Researcher: The target is a Pseudomonadota molybdopterin synthase sulfur carrier subunit: MNITVRYFASIREAMGTSSESLTTMATTVGALREELMARSEAAANALAHGKAVRMALNQEMCQGDAALKAGDEVAFFPPVTGG

The starting antibody Fv is: VH: QVQLQESGPGLVKPSQTLSLTCSFSGFSGTPGLNVVGWIRQPSGKGLEWLAMIVLTDEKTYNPSLKSRLTISKDTSKNQVSLKITSVTAADTAVYFCAHLNAMTRDFDYWGQGTLVTVSS VL: DIQMTQSTSSLSASVGDRVTITCRASQSIHGELNWYQQKPGKAVKLLIYYADELESGVPSRFSGSGSGTDYTLTISSLQQEDFATYFCQQSRDLPWTFGQGTKLEIK

Computed backbone of the complex, before any changes:
């Protein structure tokens, strides 16, 4: 399926781009995150499970089990606050 | 459509607590994507960020004022409140509440502001 | 804290002029820079985010540029409604901080 991924703040900086389009076999947001981490060292570092990474699916906060459909937009961003 | 409106006392005496309320509507997405912040502007001067609250209740304060600030929300009323303790004339300003987009980190919608004067 | 400096506090211009307003950060903010317009008696308006992204509904005569510590807002052909005060603000590190503002006045 074809999807759009967007990166924000320090994740955007680390990825060197604000967005990308890709074809994926992932069926969930969490599987997509793993696929992205496997594709580059930048993504592996920026999206690592030990980092505070927030996810949204079509402008709605989600967890890794959220289901993907063709044409979906997934966003990865750090928390707006330091805690 | 996104709207925010500030409400405040107009006049507060020195040493009292200033209480402000932001009533909002029309936010899109989940509460975790929506942030309400408070910014103030003394007459003829610049903007100073005071505090913000993610609508899932995560709070952050400007360190220079942190000991005097309390931000809270009432989700049942679509309101965010700010309290500033021990006010002085230096706290006289127009107070704005604004929506911050949690992804892009910009204040994309602002209220019109409410003037608060601290005077005896 | 990251200090934001707008070295020009007031700027005079005529309708049709190209106007440039500058903003400098005390350390690199990696393009995490927003521009706002303020007119008396009106809500503050977001113009530009991420240094160069135009907010929806903002006229294309507004543009932003810059990187690192140095950023600019440009109005390509000044209109009557553009006379206002313009603020930059960084969203790189807390606390969020604003420039002191640049007031754009009719010549």
């Amino acid at each position: 399926m074809n999807i759009t991924v967007r990166y924000f703040a320090s994740i955007r900086e680390a990825m060197g781009t604000s967005s990308e389009s890709l074809t994926t076999m992932a069926t969930t947001v969490g599987a997509l995150r793993e696929e992205l981490m496997a594709r580059s060292e930048a993504a592996a570092n920026a999206l690592a499970h030990g980092k505070a990474v927030r996810m949204a699916l079509n402008q709605e906060m989600c967890q890794g089990d959220a289901a993907l459909k063709a044409g979906d937009e997934v966003a990865f961003f750090p928390p707006v606050t330091g805690g | 459509q996104v709207q925010l409106q500030e409400s405040g006392p107009g006049l507060v005496k020195p040493s009292q607590t200033l209480s402000l309320t932001c009533s909002f509507s029309g936010f899109s997405g989940t509460p975790g994507l929506n942030v309400v912040g408070w910014i103030r502007q003394p007459s003829g001067k610049g903007l100073e960020w005071l505090a913000m609250i993610v609508l899932t209740d995560e709070k952050t304060y400007n360190p220079s004022l942190k000991s005097r600030l309390t931000i809270s929300k009432d989700t049942s009323k679509n309101q965010v409140s700010l309290k500033i303790t021990s006010v002085t004339a230096a706290d006289t300003a127009v107070y704005f509440c604004a929506h911050l987009n949690a992804m892009t980190r910009d204040f994309d919608y602002w209220g019109q502001g409410t003037l608060v004067t601290v005077s005896s | 804290d990251i200090q934001m400096t707008q070295s020009t506090s007031s700027l005079s211009a005529s309708v049709g002029d190209r106007v440039t307003i500058t903003c400098r950060a005390s350390q690199s903010i990696h393009g995490e820079l927003n521009w706002y317009q303020q007119k008396p008696g009106k809500a503050v308006k977001l113009l530009i985010y991420y240094a160069d992204e135009l907010e929806s509904g903002v006229p294309s005569r507004f543009s932003g540029s810059g990187s690192g510590t140095d950023y600019t807002l440009t109005i390509s052909s000044l209109q009557q409604e553009d006379f206002a005060t313009y603020f930059c603000q960084q969203s790189r590190d807390l606390p969020w901080t604003f420039g002191q503002g640049t007031k754009l006045e009719i010549k």

Where do they meet?

Modeller: Numbering runs sequentially along each chain. Binder residues carry HC (heavy chain) or LC (light chain), and unprefixed residues are the target's. The heavy chain covers strand residues Phe8 and Phe77 and the Gln59 to Met61 loop. The light chain faces helical Arg12 and Glu13, and both chains reach the loop around Val80 and Thr81. All structures and binding outcomes here are predictions, with no measurements behind them.

Researcher: LC His30 packs against Glu13 and hydrogen-bonds to it. What does LC His30Asn do?

Modeller: The variant is a comparable predicted binder, so the parent stays. Asparagine makes both contacts, suggesting that an amide can stand in for the ring.

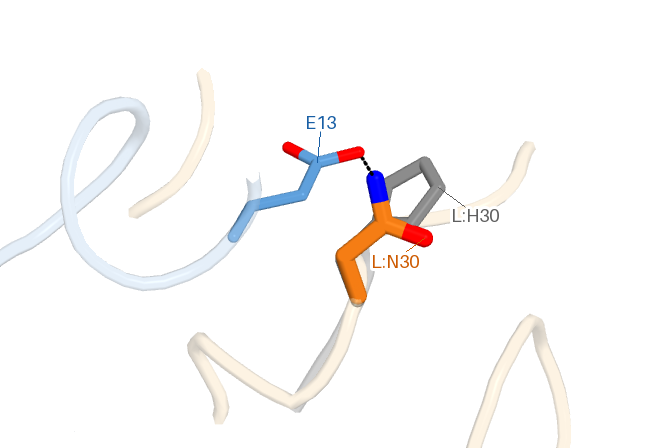
LC His30Asn beside Glu13, with the old side chain gray, the new one orange and target residues blue. Only one of the repeated predictions is pictured each time, with dashes for its possible hydrogen bonds; some don't hold up in repeat predictions, and the text doesn't count them.

Researcher: And HC Thr60Ala, where the threonine only grazes Thr81?

Modeller: This is a better predicted binder and becomes the parent. Alanine and HC Met52 now pack against Thr81, and HC Arg105 gains a hydrogen bond to the Pro78 backbone. The smaller side chain probably lets this loop settle closer.

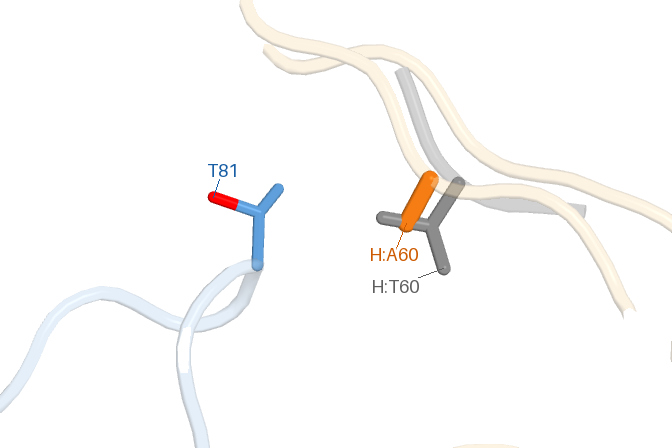
HC Thr60Ala beside Thr81.

Researcher: HC Ala60Ser + LC Leu94Met changes two residues that rest against Thr81. How does it fare?

Modeller: It is a poorer predicted binder. Serine keeps its contact, but methionine merely brushes Val80 and Thr81, and the bond to Pro78 goes. Looser packing may be responsible, though neither mutation is tested alone.

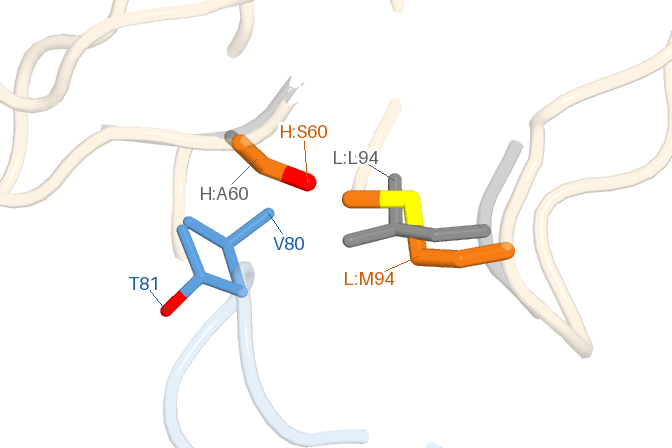
HC Ala60Ser + LC Leu94Met with Val80 and Thr81.

Researcher: What about LC Glu53Asp? The glutamate hardly reaches Arg12.

Modeller: Neither a better nor a poorer predicted binder results, and the glutamate stays. Aspartate has the same charge and the same marginal contact, which probably explains the tie.

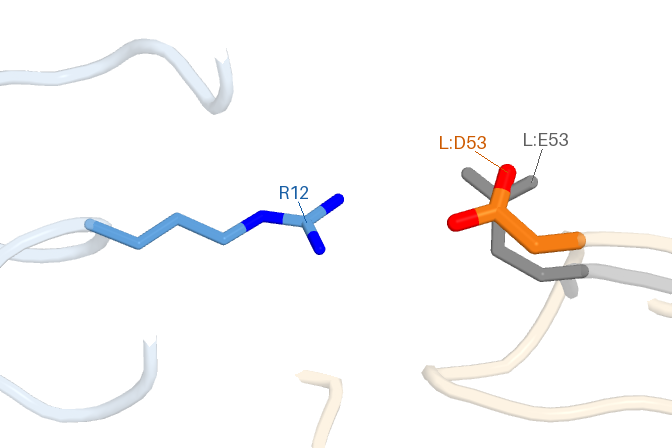
LC Glu53Asp near Arg12.

Researcher: HC Leu33 lies against Gln59, Met61 and Phe77, and HC Ala60 against Thr81. What comes of HC Leu33Tyr + HC Ala60Leu?

Modeller: A far poorer predicted binder. Tyrosine keeps Gln59 and Met61 but loses Phe77. The new leucine touches Val80 and Thr81, while HC Met52 and LC Leu94 lose Thr81 and the Pro78 bond disappears. Extra bulk at either position may push neighbours off the target.

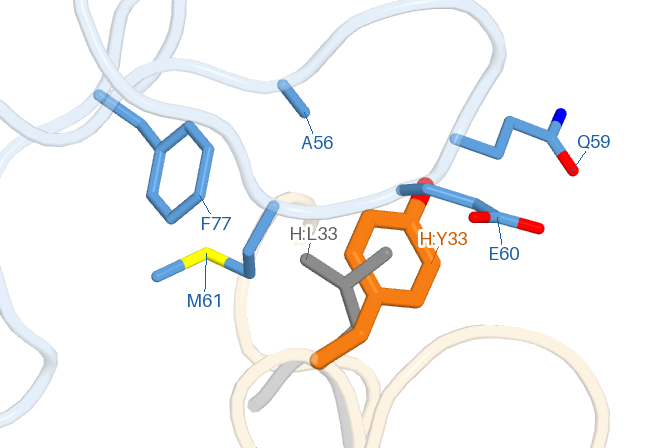
HC Leu33Tyr among Gln59, Met61 and Phe77.

Researcher: And HC Leu33Ser alone, replacing that same contact with Gln59, Met61 and Phe77?

Modeller: That variant is a poorer predicted binder than the parent. Serine holds only Met61. Packing by HC Thr30 on Glu60 and HC Ala60 on Thr81 also goes, as does the Pro78 bond. A short polar side chain seems unable to span this largely hydrophobic patch.

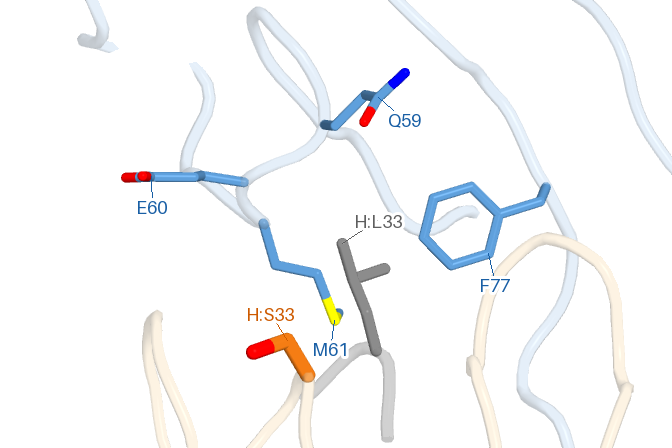
HC Leu33Ser with Gln59, Glu60, Met61 and Phe77.

Researcher: HC Met52 covers Val80 and Thr81, while LC Tyr50 leans on Arg12 and hydrogen-bonds to the Ala9 backbone. What happens with HC Met52Asp + LC Tyr50Ile?

Modeller: It is about as good a predicted binder, and the parent is retained. Aspartate makes no lasting contact, isoleucine skims Arg12, and the Pro78 bond is lost. A new backbone hydrogen bond between LC His30 and Arg12 may compensate, but the contacts don't fully explain this tolerance.

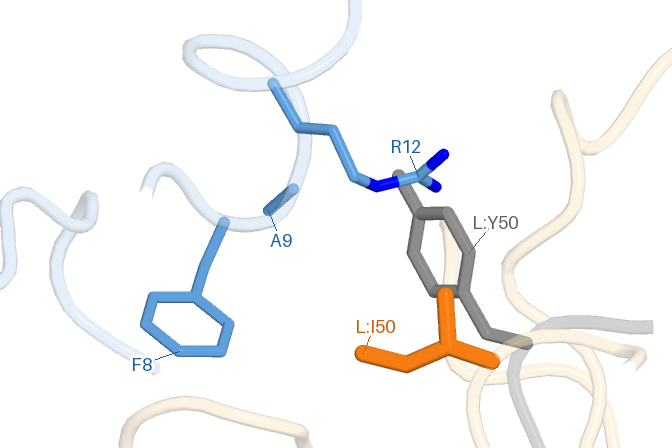
LC Tyr50Ile near Phe8, Ala9 and Arg12.

Researcher: Consider HC Met103Phe + HC Arg105Glu. The methionine sits on Phe8 and Phe77, and the arginine touches Val80 and hydrogen-bonds to the backbone of Pro78 and Pro79.

Modeller: The pair gives a far poorer predicted binder, with no reliable placement on the target. Glutamate cannot donate arginine's hydrogen bonds to backbone carbonyls, and a rigid phenyl ring may fit less easily than flexible methionine. Either could be the cause.

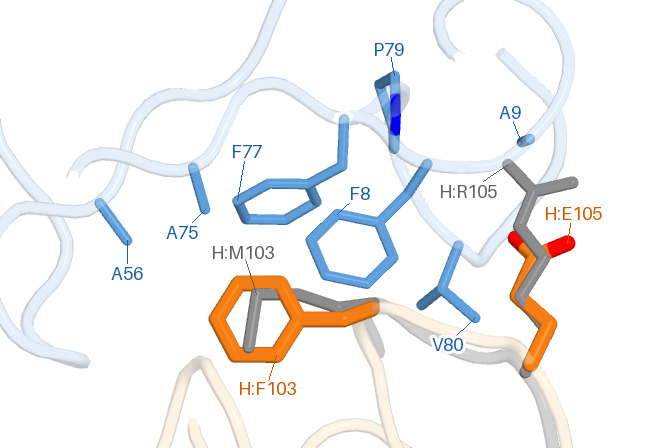
HC Met103Phe + HC Arg105Glu with Phe8, Phe77, Pro79 and Val80.

Researcher: LC Asp93 has no persistent target contact. What about LC Asp93Gly?

Modeller: As a predicted binder it is level with the parent, and it isn't kept. Glycine makes no lasting contact either. HC Ala60 loses its packing on Thr81, so that contact alone may not explain alanine's earlier advantage.

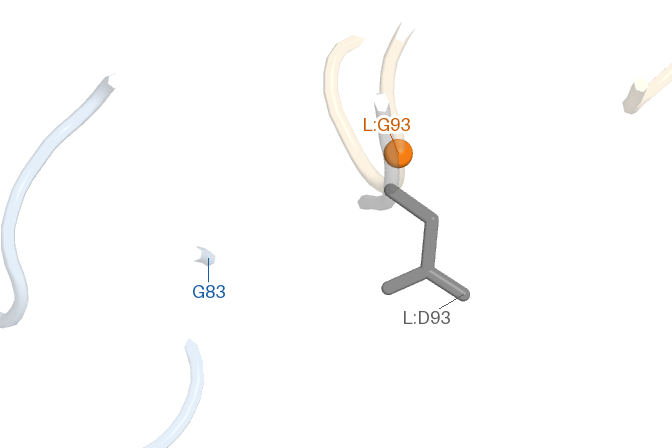
LC Asp93Gly shown with Gly83.

Researcher: And HC Gly32Val + HC Arg105Lys? The glycine just brushes Met61, while the arginine holds Pro78, Pro79 and Val80.

Modeller: This is a much poorer predicted binder, and its pose is too uncertain to read contacts from. Lysine keeps the charge but lacks arginine's branched array of hydrogen-bond donors, while valine may crowd or strain its loop. Their effects can't be separated.

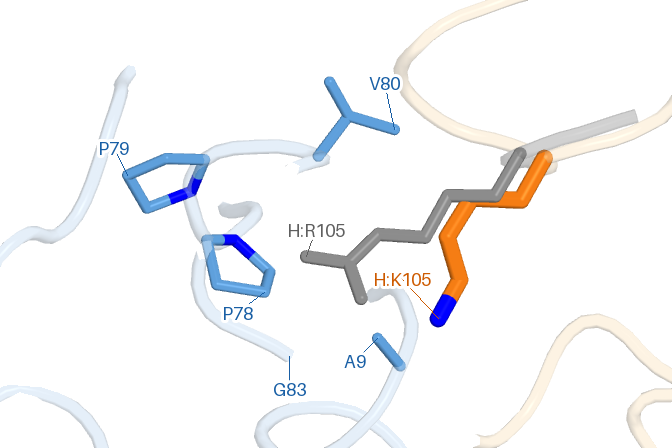
HC Arg105Lys with Pro78, Pro79, Val80 and Gly83.

Researcher: How about HC Leu33Asn + HC Ala60Leu, replacing the leucine on Gln59, Met61 and Phe77 and the alanine on Thr81?

Modeller: Against the parent, it is a far poorer predicted binder. Asparagine retains only Met61, and the new leucine touches Thr81. HC Leu100 gains Val80 and LC Glu53 forms a salt bridge with Arg6, but HC Thr30 loses Glu60, HC Met52 loses Thr81 and the Pro78 bond breaks. The binder appears to shift, perhaps through lost hydrophobic cover, added bulk or both.

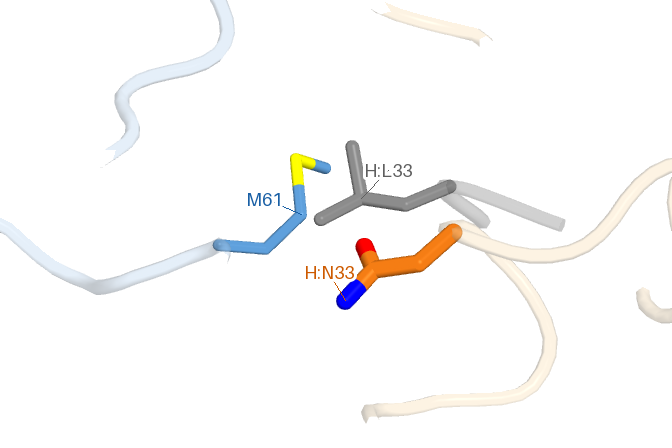
HC Leu33Asn near Met61, with the old binder laid onto the new pose.

Researcher: HC Thr30 packs against Glu60 and hydrogen-bonds to the Met61 backbone. What does HC Thr30Ser give?

Modeller: A better predicted binder, which becomes the parent. Serine keeps the backbone bond and packs against Met61. Dropping the methyl group plausibly lets the hydroxyl sit more comfortably along this loop.

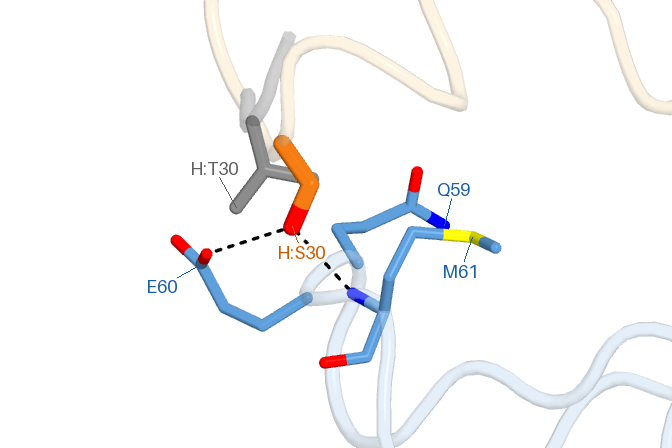
HC Thr30Ser beside Gln59, Glu60 and Met61.

Researcher: In LC Gly31Asp + LC Glu32Leu, the original glycine grazes Arg12 and the glutamate lies close to Glu13. What follows?

Modeller: The variant is a better predicted binder, so both mutations carry forward. Leucine packs against Ala9, while aspartate still only grazes Arg12. HC Arg105 trades packing on Ala9 for a hydrogen bond to the Gly83 backbone. LC Arg92 gains packing on Glu13, and LC His30 loses its hydrogen bond there. Relief of repulsion between the glutamates is a likely reason, although neither mutation is isolated.

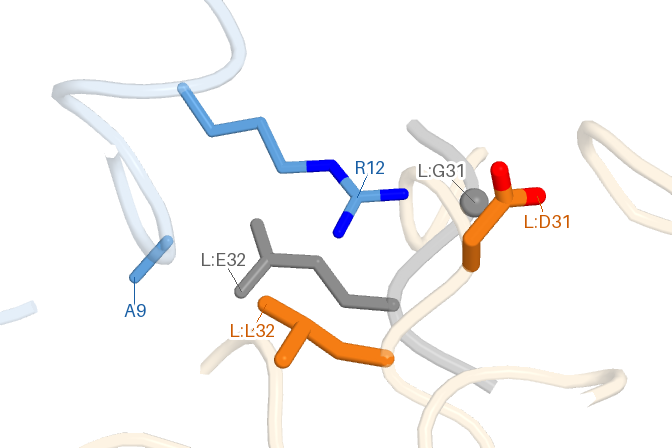
LC Gly31Asp + LC Glu32Leu with Ala9 and Arg12.

Researcher: What about HC Thr104Pro, where threonine rests on Phe8?

Modeller: Proline makes it a poorer predicted binder. It scarcely reaches Phe8, and neighbouring HC Arg105 loses its bond to Gly83. Proline's constrained backbone may reshape the loop that presents both residues.

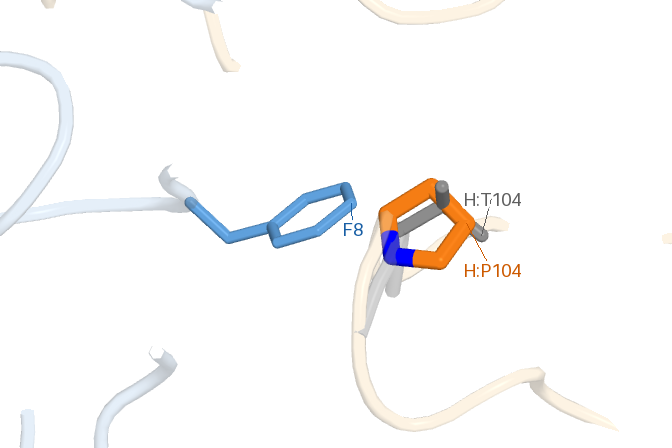
HC Thr104Pro beside Phe8.

Researcher: And HC Gly32Ile, at the glycine that lightly touches Met61?

Modeller: It is a poorer predicted binder, so glycine stays. Isoleucine packs against Arg54 and Met61, and LC Asp31 gains a salt bridge with Arg12, but HC Ser30 loses hydrogen bonds to Glu60 and the Met61 backbone. The bulk seems to displace interactions worth more than those it adds.

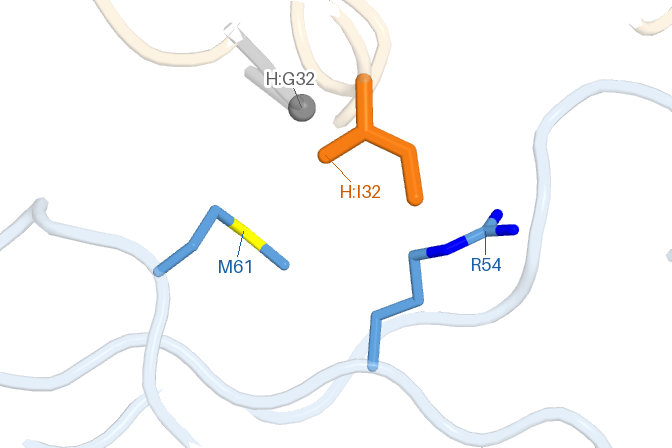
HC Gly32Ile with Arg54 and Met61.

Researcher: Which design is best overall?

Modeller: The one carrying HC Thr30Ser + HC Thr60Ala + LC Gly31Asp + LC Glu32Leu. It is a far better predicted binder than the start, with a confidently modelled interface. Its sequence is: VH: QVQLQESGPGLVKPSQTLSLTCSFSGFSGSPGLNVVGWIRQPSGKGLEWLAMIVLTDEKAYNPSLKSRLTISKDTSKNQVSLKITSVTAADTAVYFCAHLNAMTRDFDYWGQGTLVTVSS VL: DIQMTQSTSSLSASVGDRVTITCRASQSIHDLLNWYQQKPGKAVKLLIYYADELESGVPSRFSGSGSGTDYTLTISSLQQEDFATYFCQQSRDLPWTFGQGTKLEIK

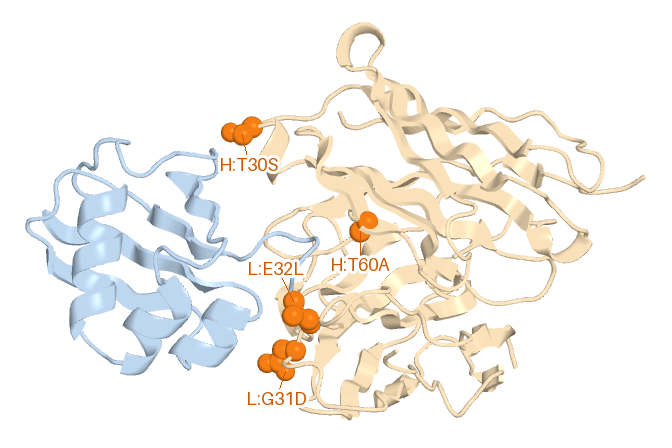
The final complex, with the target pale blue, the binder pale orange and side chains that differ from the start as orange spheres.

Researcher: What does this target want from a binder?

Modeller: The predictions favor hydrophobic cover over Phe8, Phe77 and Met61, supplied by HC Leu33 and HC Met103 with HC Thr104 alongside. They also favor hydrogen bonds to exposed loop backbone, from a small hydroxyl at HC 30 to Met61 and from HC Arg105 to Pro79 and Gly83. Small residues suit HC 32 and HC 60, and leucine suits LC 32 by Ala9 and LC 94 by Thr81. The evidence for HC 103, HC 105, LC 32 and LC 94 comes only from paired mutations. Salt bridges from HC Glu58 to Arg54 and LC Arg92 to Glu13 complete the modelled interface, but are untested.

The predictions argue against small polar residues at HC 33, bulk at HC 32 and proline at HC 104. Less certainly, they discourage tyrosine at HC 33, leucine at HC 60, replacing HC Arg105 and placing a negative charge next to Glu13.